# Side-chain replacements in a nanobody designed against a DUF86 protein

The target was a DUF86 domain-containing protein from Methanomicrobiales.

Target sequence: MKTDKMFTLHIRDETLFLEENTKGLTFEKLDTDRVVQHFVQKSLEIIGEASKKLSDEQKAQCPAISWNSVSGMRDRLTHSYFDINWEIVWNVLQNDIQPLKKCILKIISANGWG

Starting nanobody, numbered sequentially like the target: QVQLQESGGGLVQAGGSLRLSCAASGTSISRNRMGWYRQAPGKEREFVATITNASSTEYADSVKGRFTISRDNAKNTVYLQMNSLKPEDTAVYYCAVLKRVFGNPKLGADYWGQGTQVTVSS

Predicted starting complex, target first:
Amino acid sequence: MKTDKMFTLHIRDETLFLEENTKGLTFEKLDTDRVVQHFVQKSLEIIGEASKKLSDEQKAQCPAISWNSVSGMRDRLTHSYFDINWEIVWNVLQNDIQPLKKCILKIISANGWG
Amino acid sequence: QVQLQESGGGLVQAGGSLRLSCAASGTSISRNRMGWYRQAPGKEREFVATITNASSTEYADSVKGRFTISRDNAKNTVYLQMNSLKPEDTAVYYCAVLKRVFGNPKLGADYWGQGTQVTVSS
Repeated sequence: MKTDKMFTLHIRDETLFLEENTKGLTFEKLDTDRVVQHFVQKSLEIIGEASKKLSDEQKAQCPAISWNSVSGMRDRLTHSYFDINWEIVWNVLQNDIQPLKKCILKIISANGWG
Repeated sequence: QVQLQESGGGLVQAGGSLRLSCAASGTSISRNRMGWYRQAPGKEREFVATITNASSTEYADSVKGRFTISRDNAKNTVYLQMNSLKPEDTAVYYCAVLKRVFGNPKLGADYWGQGTQVTVSS
């Protein structure tokens, strides 16, 4: 049985990966570079799937996060891989990864999972 | 530098209508979620409405069915159409930019306008 600990640590790992690997990224590179596009998409997919399975108890520790937006991100971007809104993805990278990471680290600390 | 300029506020009788405008500069509203908030005297600023860059909208329960948020990307302007106004809608209304996609708009926004007064008399 998979647990809140596992889902929390998966979100942590992906937010750390995105933060490290998008340092200095420009919108133009995100919009044109398939290597960047693929790893960003995969990391956001994992974050979204893990957040769907995370319990409401843990989510309540971070009321400033719209967990529905996190878990539903793929549907808000596009129905298919060829119609992704890279402007929305860019905003997530610039403005949302660090707050989500802070939330996840708070959950880890509160549960003693570190 | 992001700047937001609201206009269209004023005094209106209950049951009346107003249309607020918010002209943005220093950012493109086409790339951002935009919102309206309001603050009545002695109360905290509260969420009214948001519109995403894909034109999806969300409203506070107290204004659903009466208020409509919209945007005109060519004019870099966001609107709030307010119908069936009630005295409880009296407040300073603020336009806002929400840079965060995962942020809870009910808890705040990233950039704010100066506000425009709406007063609804009974």

All structures and binding effects described here came from computation rather than measurement.

Mutant 1. The replacements were Arg100 to Asn and Phe102 to Asp, both in CDR3. Arg100 had rested on the target's Asn95, Asp96 and Pro99, and Phe102 on a largely nonpolar patch including Val70, Met73 and Val92. Benchmarked against the starting design, the mutant ranked lower for predicted binding. It had no reliable pose. A carboxylate probably suited this patch poorly, although losing the arginine may also have mattered.

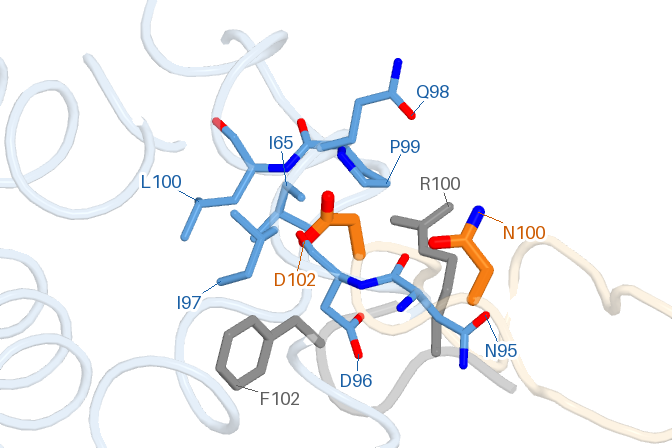
Arg100 to Asn and Phe102 to Asp, overlaid on the earlier pose near target Asn95, Asp96, Pro99 and Leu100, with old side chains gray, new ones orange and target residues blue. Only one of the repeated predictions is pictured each time, with dashes for its possible hydrogen bonds; the text counts only contacts that most of the models share.

Mutant 2. Gly103 to Ala was combined with Asn104 to Arg in CDR3. Gly103 had only grazed the target, whereas Asn104 hydrogen-bonded to the backbone of target Pro63 and Ala64. Against the starting design, the pair was predicted to give a poorer binder. No dependable pose emerged. Arginine may have been too long to reproduce the asparagine's close fit.

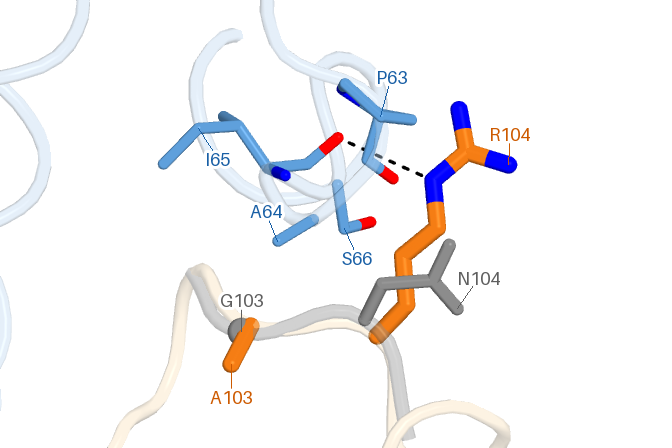
Gly103 to Ala and Asn104 to Arg beside target Pro63, Ala64, Ile65 and Ser66.

Mutant 3. Thr52 to Arg in CDR2 accompanied Phe102 to Glu. Thr52 had brushed target Arg76, and Phe102 occupied the nonpolar patch. With these replacements, the binder was expected to bind less avidly than the starting design. Its placement was again uncertain. Each replacement plausibly brought like charges together, Arg52 with target Arg76 and Glu102 with target Asp96.

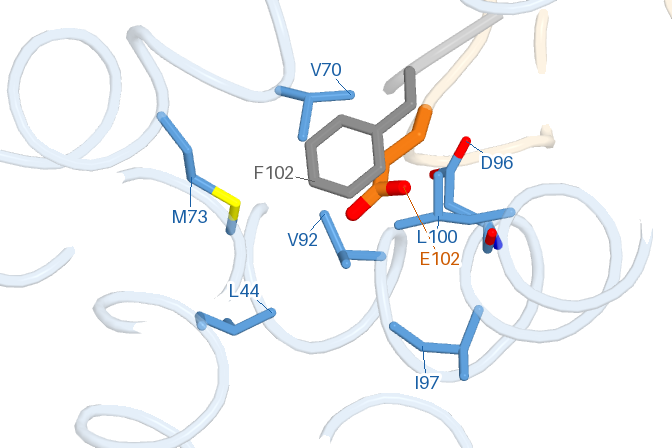
Phe102 to Glu, overlaid on the earlier pose among target Val70, Met73, Val92 and Asp96.

Mutant 4. The replacements were Ser30 to Thr in CDR1 and Ser56 to Gly in CDR2. Ser30 had lightly touched target Glu87, and Ser56 had no lasting contact. Their computed effect was to strengthen binding, and this became the best design so far. Neither new residue touched the target consistently, so the contacts did not explain the gain.

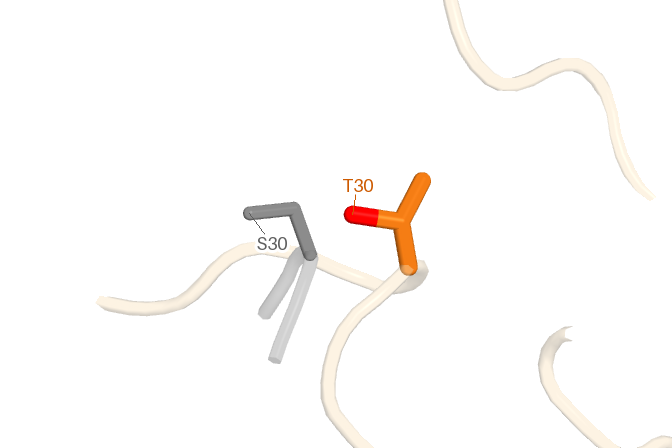
Ser30 to Thr, with no target residue near enough to be drawn.

Mutant 5. Arg31 to Lys in CDR1 was paired with Leu107 to Ile in CDR3. Arg31 had formed a salt bridge with target Glu87, and Leu107 lay against target Pro63 and Ala64. In the model, the mutant behaved about like the best design so far, which was retained. Lys31 lost the salt bridge but kept a backbone hydrogen bond to target Asn91, while Ile107 preserved the packing. The salt bridge therefore seemed dispensable.

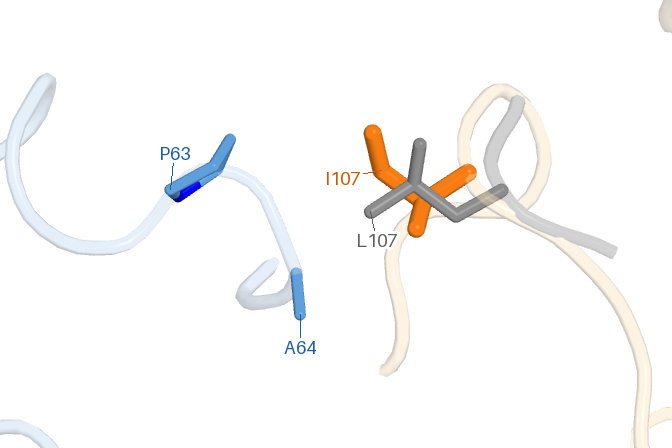
Leu107 to Ile beside target Pro63 and Ala64.

Mutant 6. Thr52 to Val was combined with Gly103 to Gln. Thr52 had no stable contact in this background, and Gly103 skimmed target Ala64, Ser66 and Asp96. Benchmarked against the best design so far, the mutant ranked far higher for predicted binding and was carried forward. Val52 packed against target Ile88, Gln103 remained peripheral, and the binder's Arg33 gained a hydrogen bond to target Ser69. Exchanging a hydroxyl for a methyl beside isoleucine was the likelier cause, though it was not tested alone.

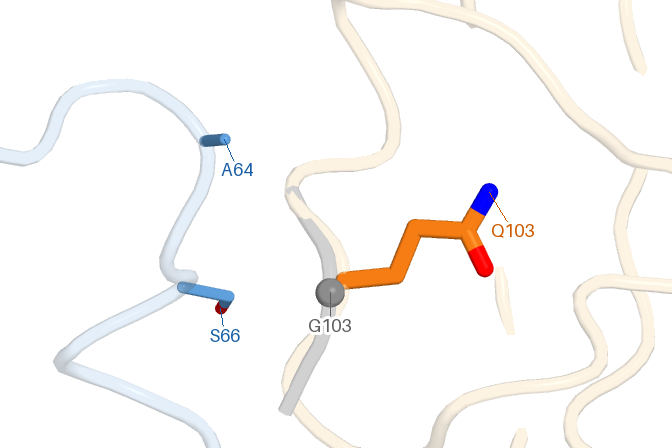
Gly103 to Gln near target Ala64 and Ser66.

Mutant 7. Ser55 to Arg in CDR2 came with Gln103 to Gly, a reversion. Ser55 had just reached target Arg76, and Gln103 made only glancing contacts. Against the best design so far, the pair was predicted to give a better binder, and both were kept. Arg55 formed a salt bridge with target Asp75 and hydrogen bonds to Thr78, while the binder's Glu58 gained hydrogen bonds to target Ser66 and Ser69. The long cationic side chain probably helped by reaching an acid that serine could not.

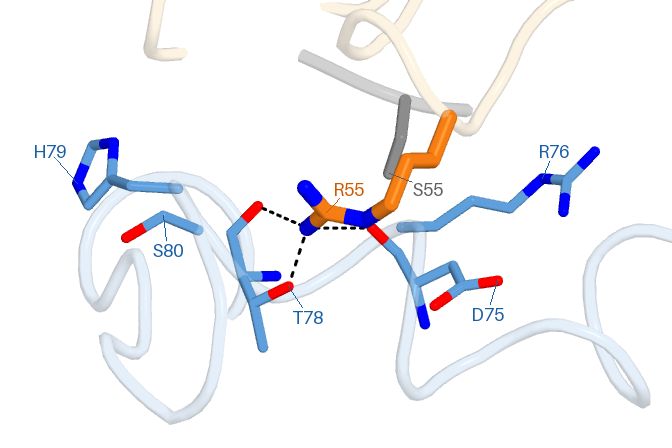
Ser55 to Arg near target Asp75, Arg76, Thr78 and His79.

Mutant 8. The replacements were Arg55 to Met and Phe102 to Asp. Arg55 had engaged target Asp75 and Thr78, and Phe102 the nonpolar patch. With this pair, the binder was expected to bind far less avidly than the best design so far. Met55 made no lasting contact. Asp102 kept its backbone hydrogen bonds but lost target Met73 and Val92, and its charge lay near Asp96. The lost salt bridge, reduced packing and repulsion could all have contributed.

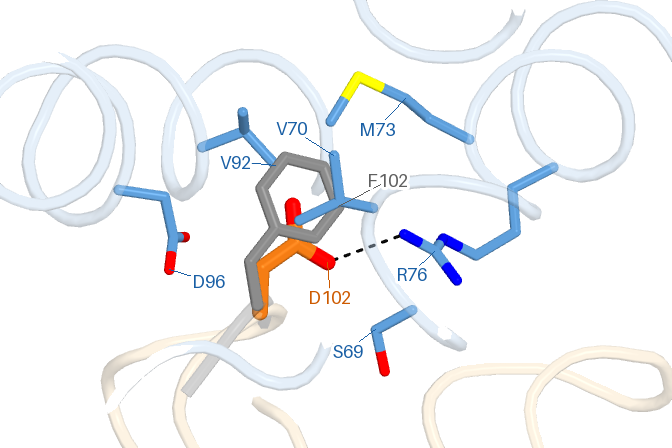
Phe102 to Asp among target Ser69, Val70, Met73, Val92 and Asp96.

Mutant 9. Thr30 to Val accompanied Phe102 to Leu. Thr30 had hydrogen-bonded to target Glu87 and, through its backbone, to Asn85, while Phe102 covered the nonpolar patch. The modelled effect was to strengthen binding, making this the best design so far. Val30 kept only the backbone bond, and Leu102 held most of the patch apart from target Val92. The binder's Asn53 gained contacts with target Thr78, His79 and Asn85, although Arg55 lost its bonds to Thr78. An aromatic ring was apparently unnecessary, and the gain may have reflected a reseating of CDR2.

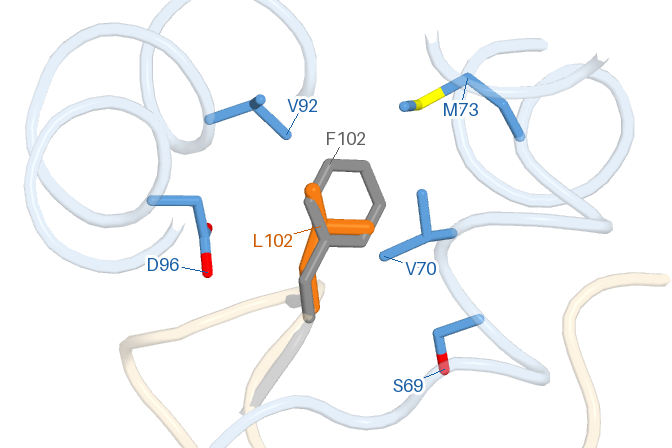
Phe102 to Leu among target Ser69, Val70, Met73, Val92 and Asp96.

Mutant 10. Arg33 to Glu in CDR1 was paired with Gly56 to Asn. Arg33 had hydrogen-bonded to target Ser69, and Gly56 lay at the fringe of target Asp75 and Arg76. In the model, the mutant behaved as a weaker binder than the best design so far. Glu33 formed a salt bridge with target Arg76, and Asn56 packed on Asp75 and Arg76. However, the binder's Asn53 lost its newly gained contacts, which may have outweighed these additions.

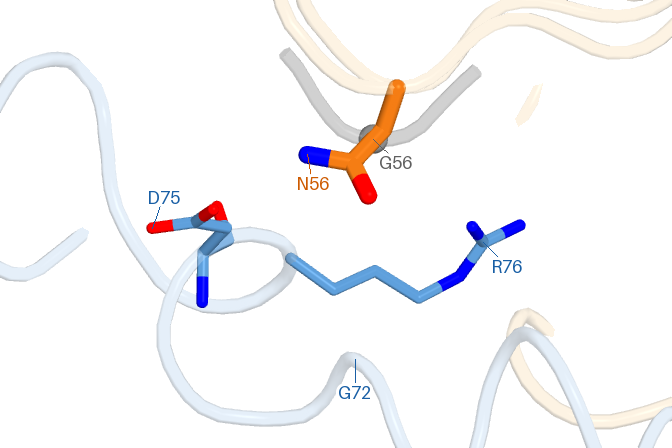
Gly56 to Asn near target Gly72, Asp75 and Arg76.

Mutant 11. The replacements were Asn32 to Pro in CDR1 and Leu107 to Phe. Asn32 had brushed target Ile88 and Asn91, and Leu107 rested on target Ala64. Benchmarked against the best design so far, the mutant ranked lower for predicted binding. Phe107 also reached target Pro63, but the binder's Val30 lost its bond to target Asn85 and Arg31 its packing on Glu87. Proline may have distorted CDR1.

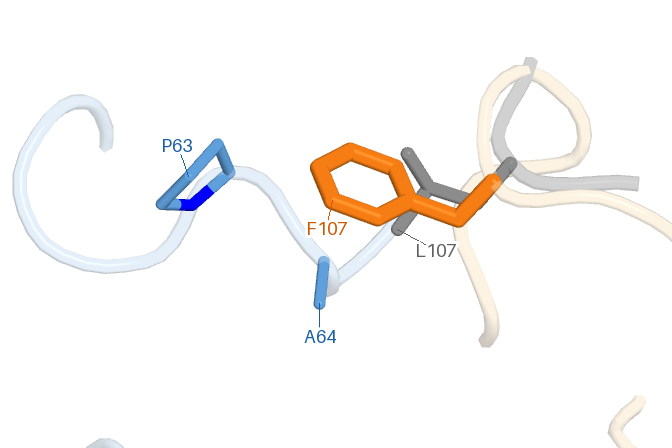
Leu107 to Phe beside target Pro63 and Ala64.

Mutant 12. Asn32 to Ser was combined with Ala54 to Leu in CDR2. Both original residues were marginal, Asn32 near target Ile88 and Asn91, and Ala54 near target Thr78 and His79. Against the best design so far, the pair was predicted to leave binding about unchanged, and it was not adopted. Ser32 stayed marginal, while Leu54 packed on target Ser80 and made a backbone hydrogen bond with His79. These contacts at the edge of the site seemed to add little.

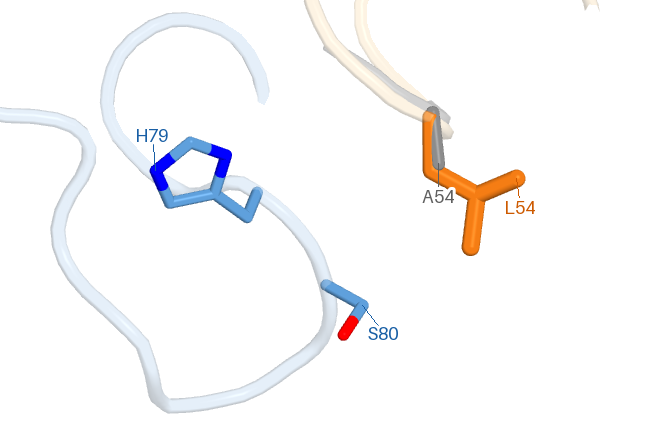
Ala54 to Leu beside target His79 and Ser80.

Mutant 13. Val101 to Tyr accompanied Asn104 to Pro in CDR3. Val101 had sat among target Arg76, Ile88, Asn91 and Val92, and Asn104 bonded to the backbone of target Pro63 and Ala64. With these replacements, the binder was expected to bind far less avidly than the best design so far. Tyr101 lost contact with target Arg76, and Pro104 packed on target Ala64, Ile65 and Ser66 without the hydrogen bonds. Proline's lack of a hydrogen-bond donor and tyrosine's bulk were both plausible causes.

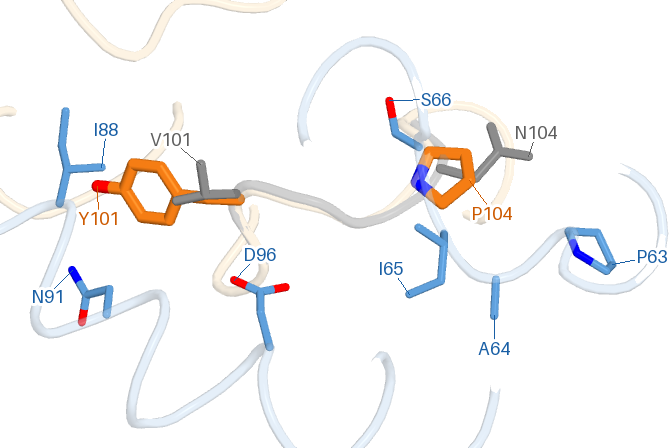
Val101 to Tyr and Asn104 to Pro near target Pro63, Ala64, Ser66, Ile88 and Asn91.

Mutant 14. The replacements were Val52 to Ile and Glu58 to Pro in CDR2. Val52 had packed against target Arg76 and Ile88, and Glu58 hydrogen-bonded to target Ser66 and Ser69. Their computed effect was to weaken binding greatly relative to the best design so far. Ile52 kept only Ile88, Pro58 made no stable contact, and the binder's Asn53 lost target Thr78, His79 and Asn85. Removing the serine bonds probably hurt, and either replacement could have shifted the loop.

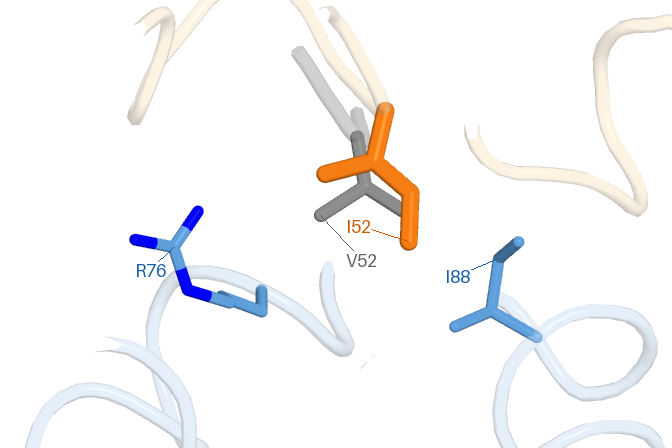
Val52 to Ile beside target Arg76 and Ile88.

Mutant 15. Asn32 to Val was paired with Val101 to Lys. Asn32 had been peripheral, whereas Val101 nestled against target Arg76, Ile88, Asn91 and Val92. In the model, the mutant behaved as a much weaker binder than the best design so far. Val32 made no lasting contact, Lys101 lost target Arg76, and the binder's Val30 and Asn53 also lost contacts. A long, charged side chain probably fitted badly between nonpolar residues and an arginine.

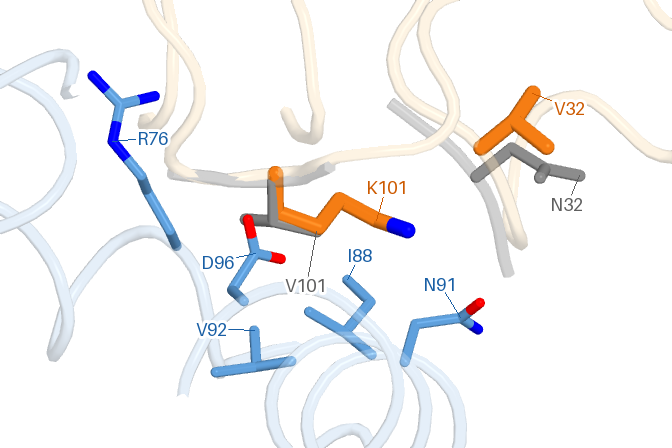
Asn32 to Val and Val101 to Lys, with target Arg76, Ile88, Asn91, Val92 and Asp96.

Mutant 16. Arg31 to Leu was combined with Leu102 to Gln. Arg31 had lain against target Glu87, and Leu102 against target Ser69, Val70, Met73 and Asp96. Benchmarked against the best design so far, the mutant ranked far lower for predicted binding. No trustworthy pose was found. The result suggested that even an uncharged polar group was unsuitable at 102, although leucine beside the target's glutamate may have shared the cost.

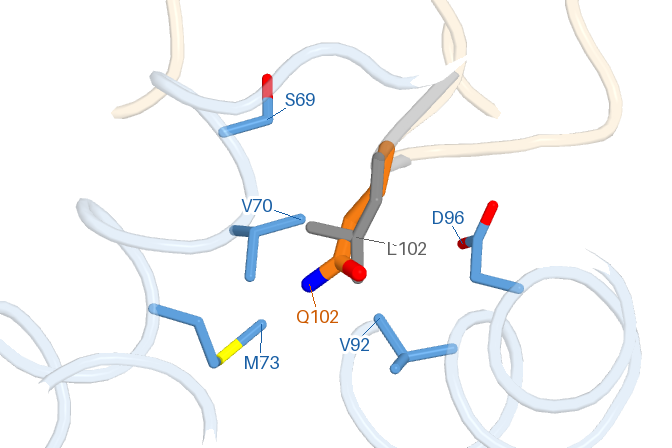
Leu102 to Gln among target Ser69, Val70, Met73, Val92 and Asp96.

Mutant 17. The replacements were Gly56 to Val and Arg100 to Ala. Gly56 had skimmed target Asp75 and Arg76, and Arg100 lay across target Asn95, Asp96 and Pro99. Against the best design so far, the pair was predicted to give a poorer binder. Val56 packed on target Asp75 and Arg76, but Ala100 scarcely reached the target and the binder's Val52 lost target Ile88. Lost packing at 100 and crowding at 56 were both possible reasons.

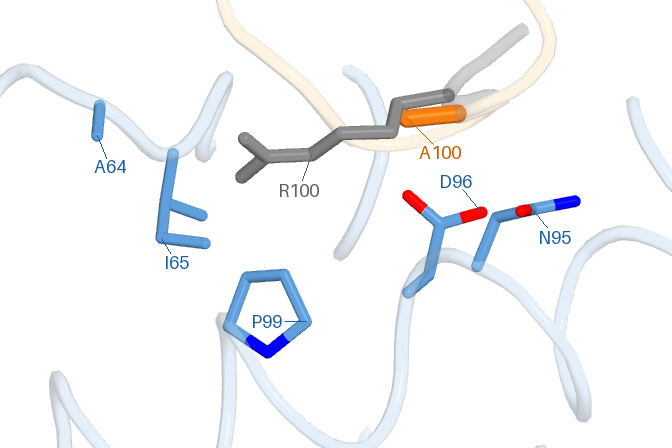
Arg100 to Ala near target Asn95, Asp96 and Pro99.

The best design overall was mutant 9, which differed from the start by Val30, Val52, Arg55, Gly56 and Leu102. It was predicted to bind far better than the starting nanobody, with a confidently modelled interface.

Final sequence: QVQLQESGGGLVQAGGSLRLSCAASGTSIVRNRMGWYRQAPGKEREFVATIVNARGTEYADSVKGRFTISRDNAKNTVYLQMNSLKPEDTAVYYCAVLKRVLGNPKLGADYWGQGTQVTVSS

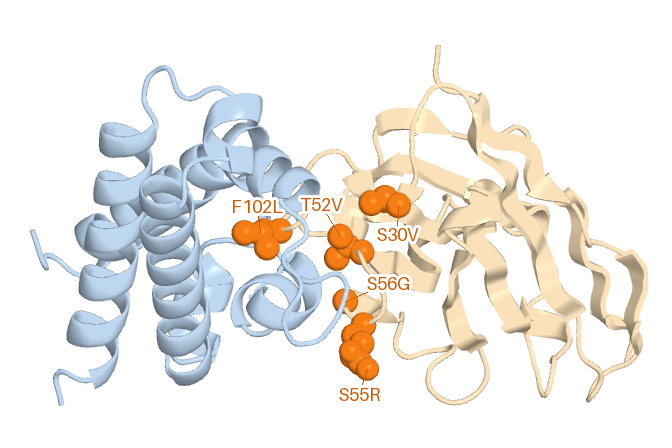
The final complex, with the target pale blue, the binder pale orange and side chains that differ from the start as orange spheres.

Because replacements came in pairs, the preferences at single positions remained inferences. In CDR3, the predictions favored a nonpolar residue at 102, leucine or phenylalanine, against target Val70 and Met73, with its backbone bonded to Ser66 and Asp96. They also favored a compact Val101 against target Ile88 and Val92, a long Arg100 across Asn95, Asp96 and Pro99, and Asn104 bonded to the backbone of Pro63 and Ala64.

In CDR2, the predictions favored Val52 against target Ile88, Asn53 against Thr78, His79 and Asn85, a cationic Arg55 near Asp75, glycine at 56, and Glu58 bonded to Ser66 and Ser69. In CDR1, the best design used the Val30 backbone to bond to target Asn85, and Arg33 to bond to Ser69. Conservative replacements at binder positions 31, 32 and 107 appeared to be tolerated.

The predictions disfavored mutants with acidic or polar side chains at 102, bulky or charged ones at 101, or proline at 32, 58 or 104. New contacts elsewhere brought no predicted benefit when the binder's Asn53 lost its packing against the target's Thr78.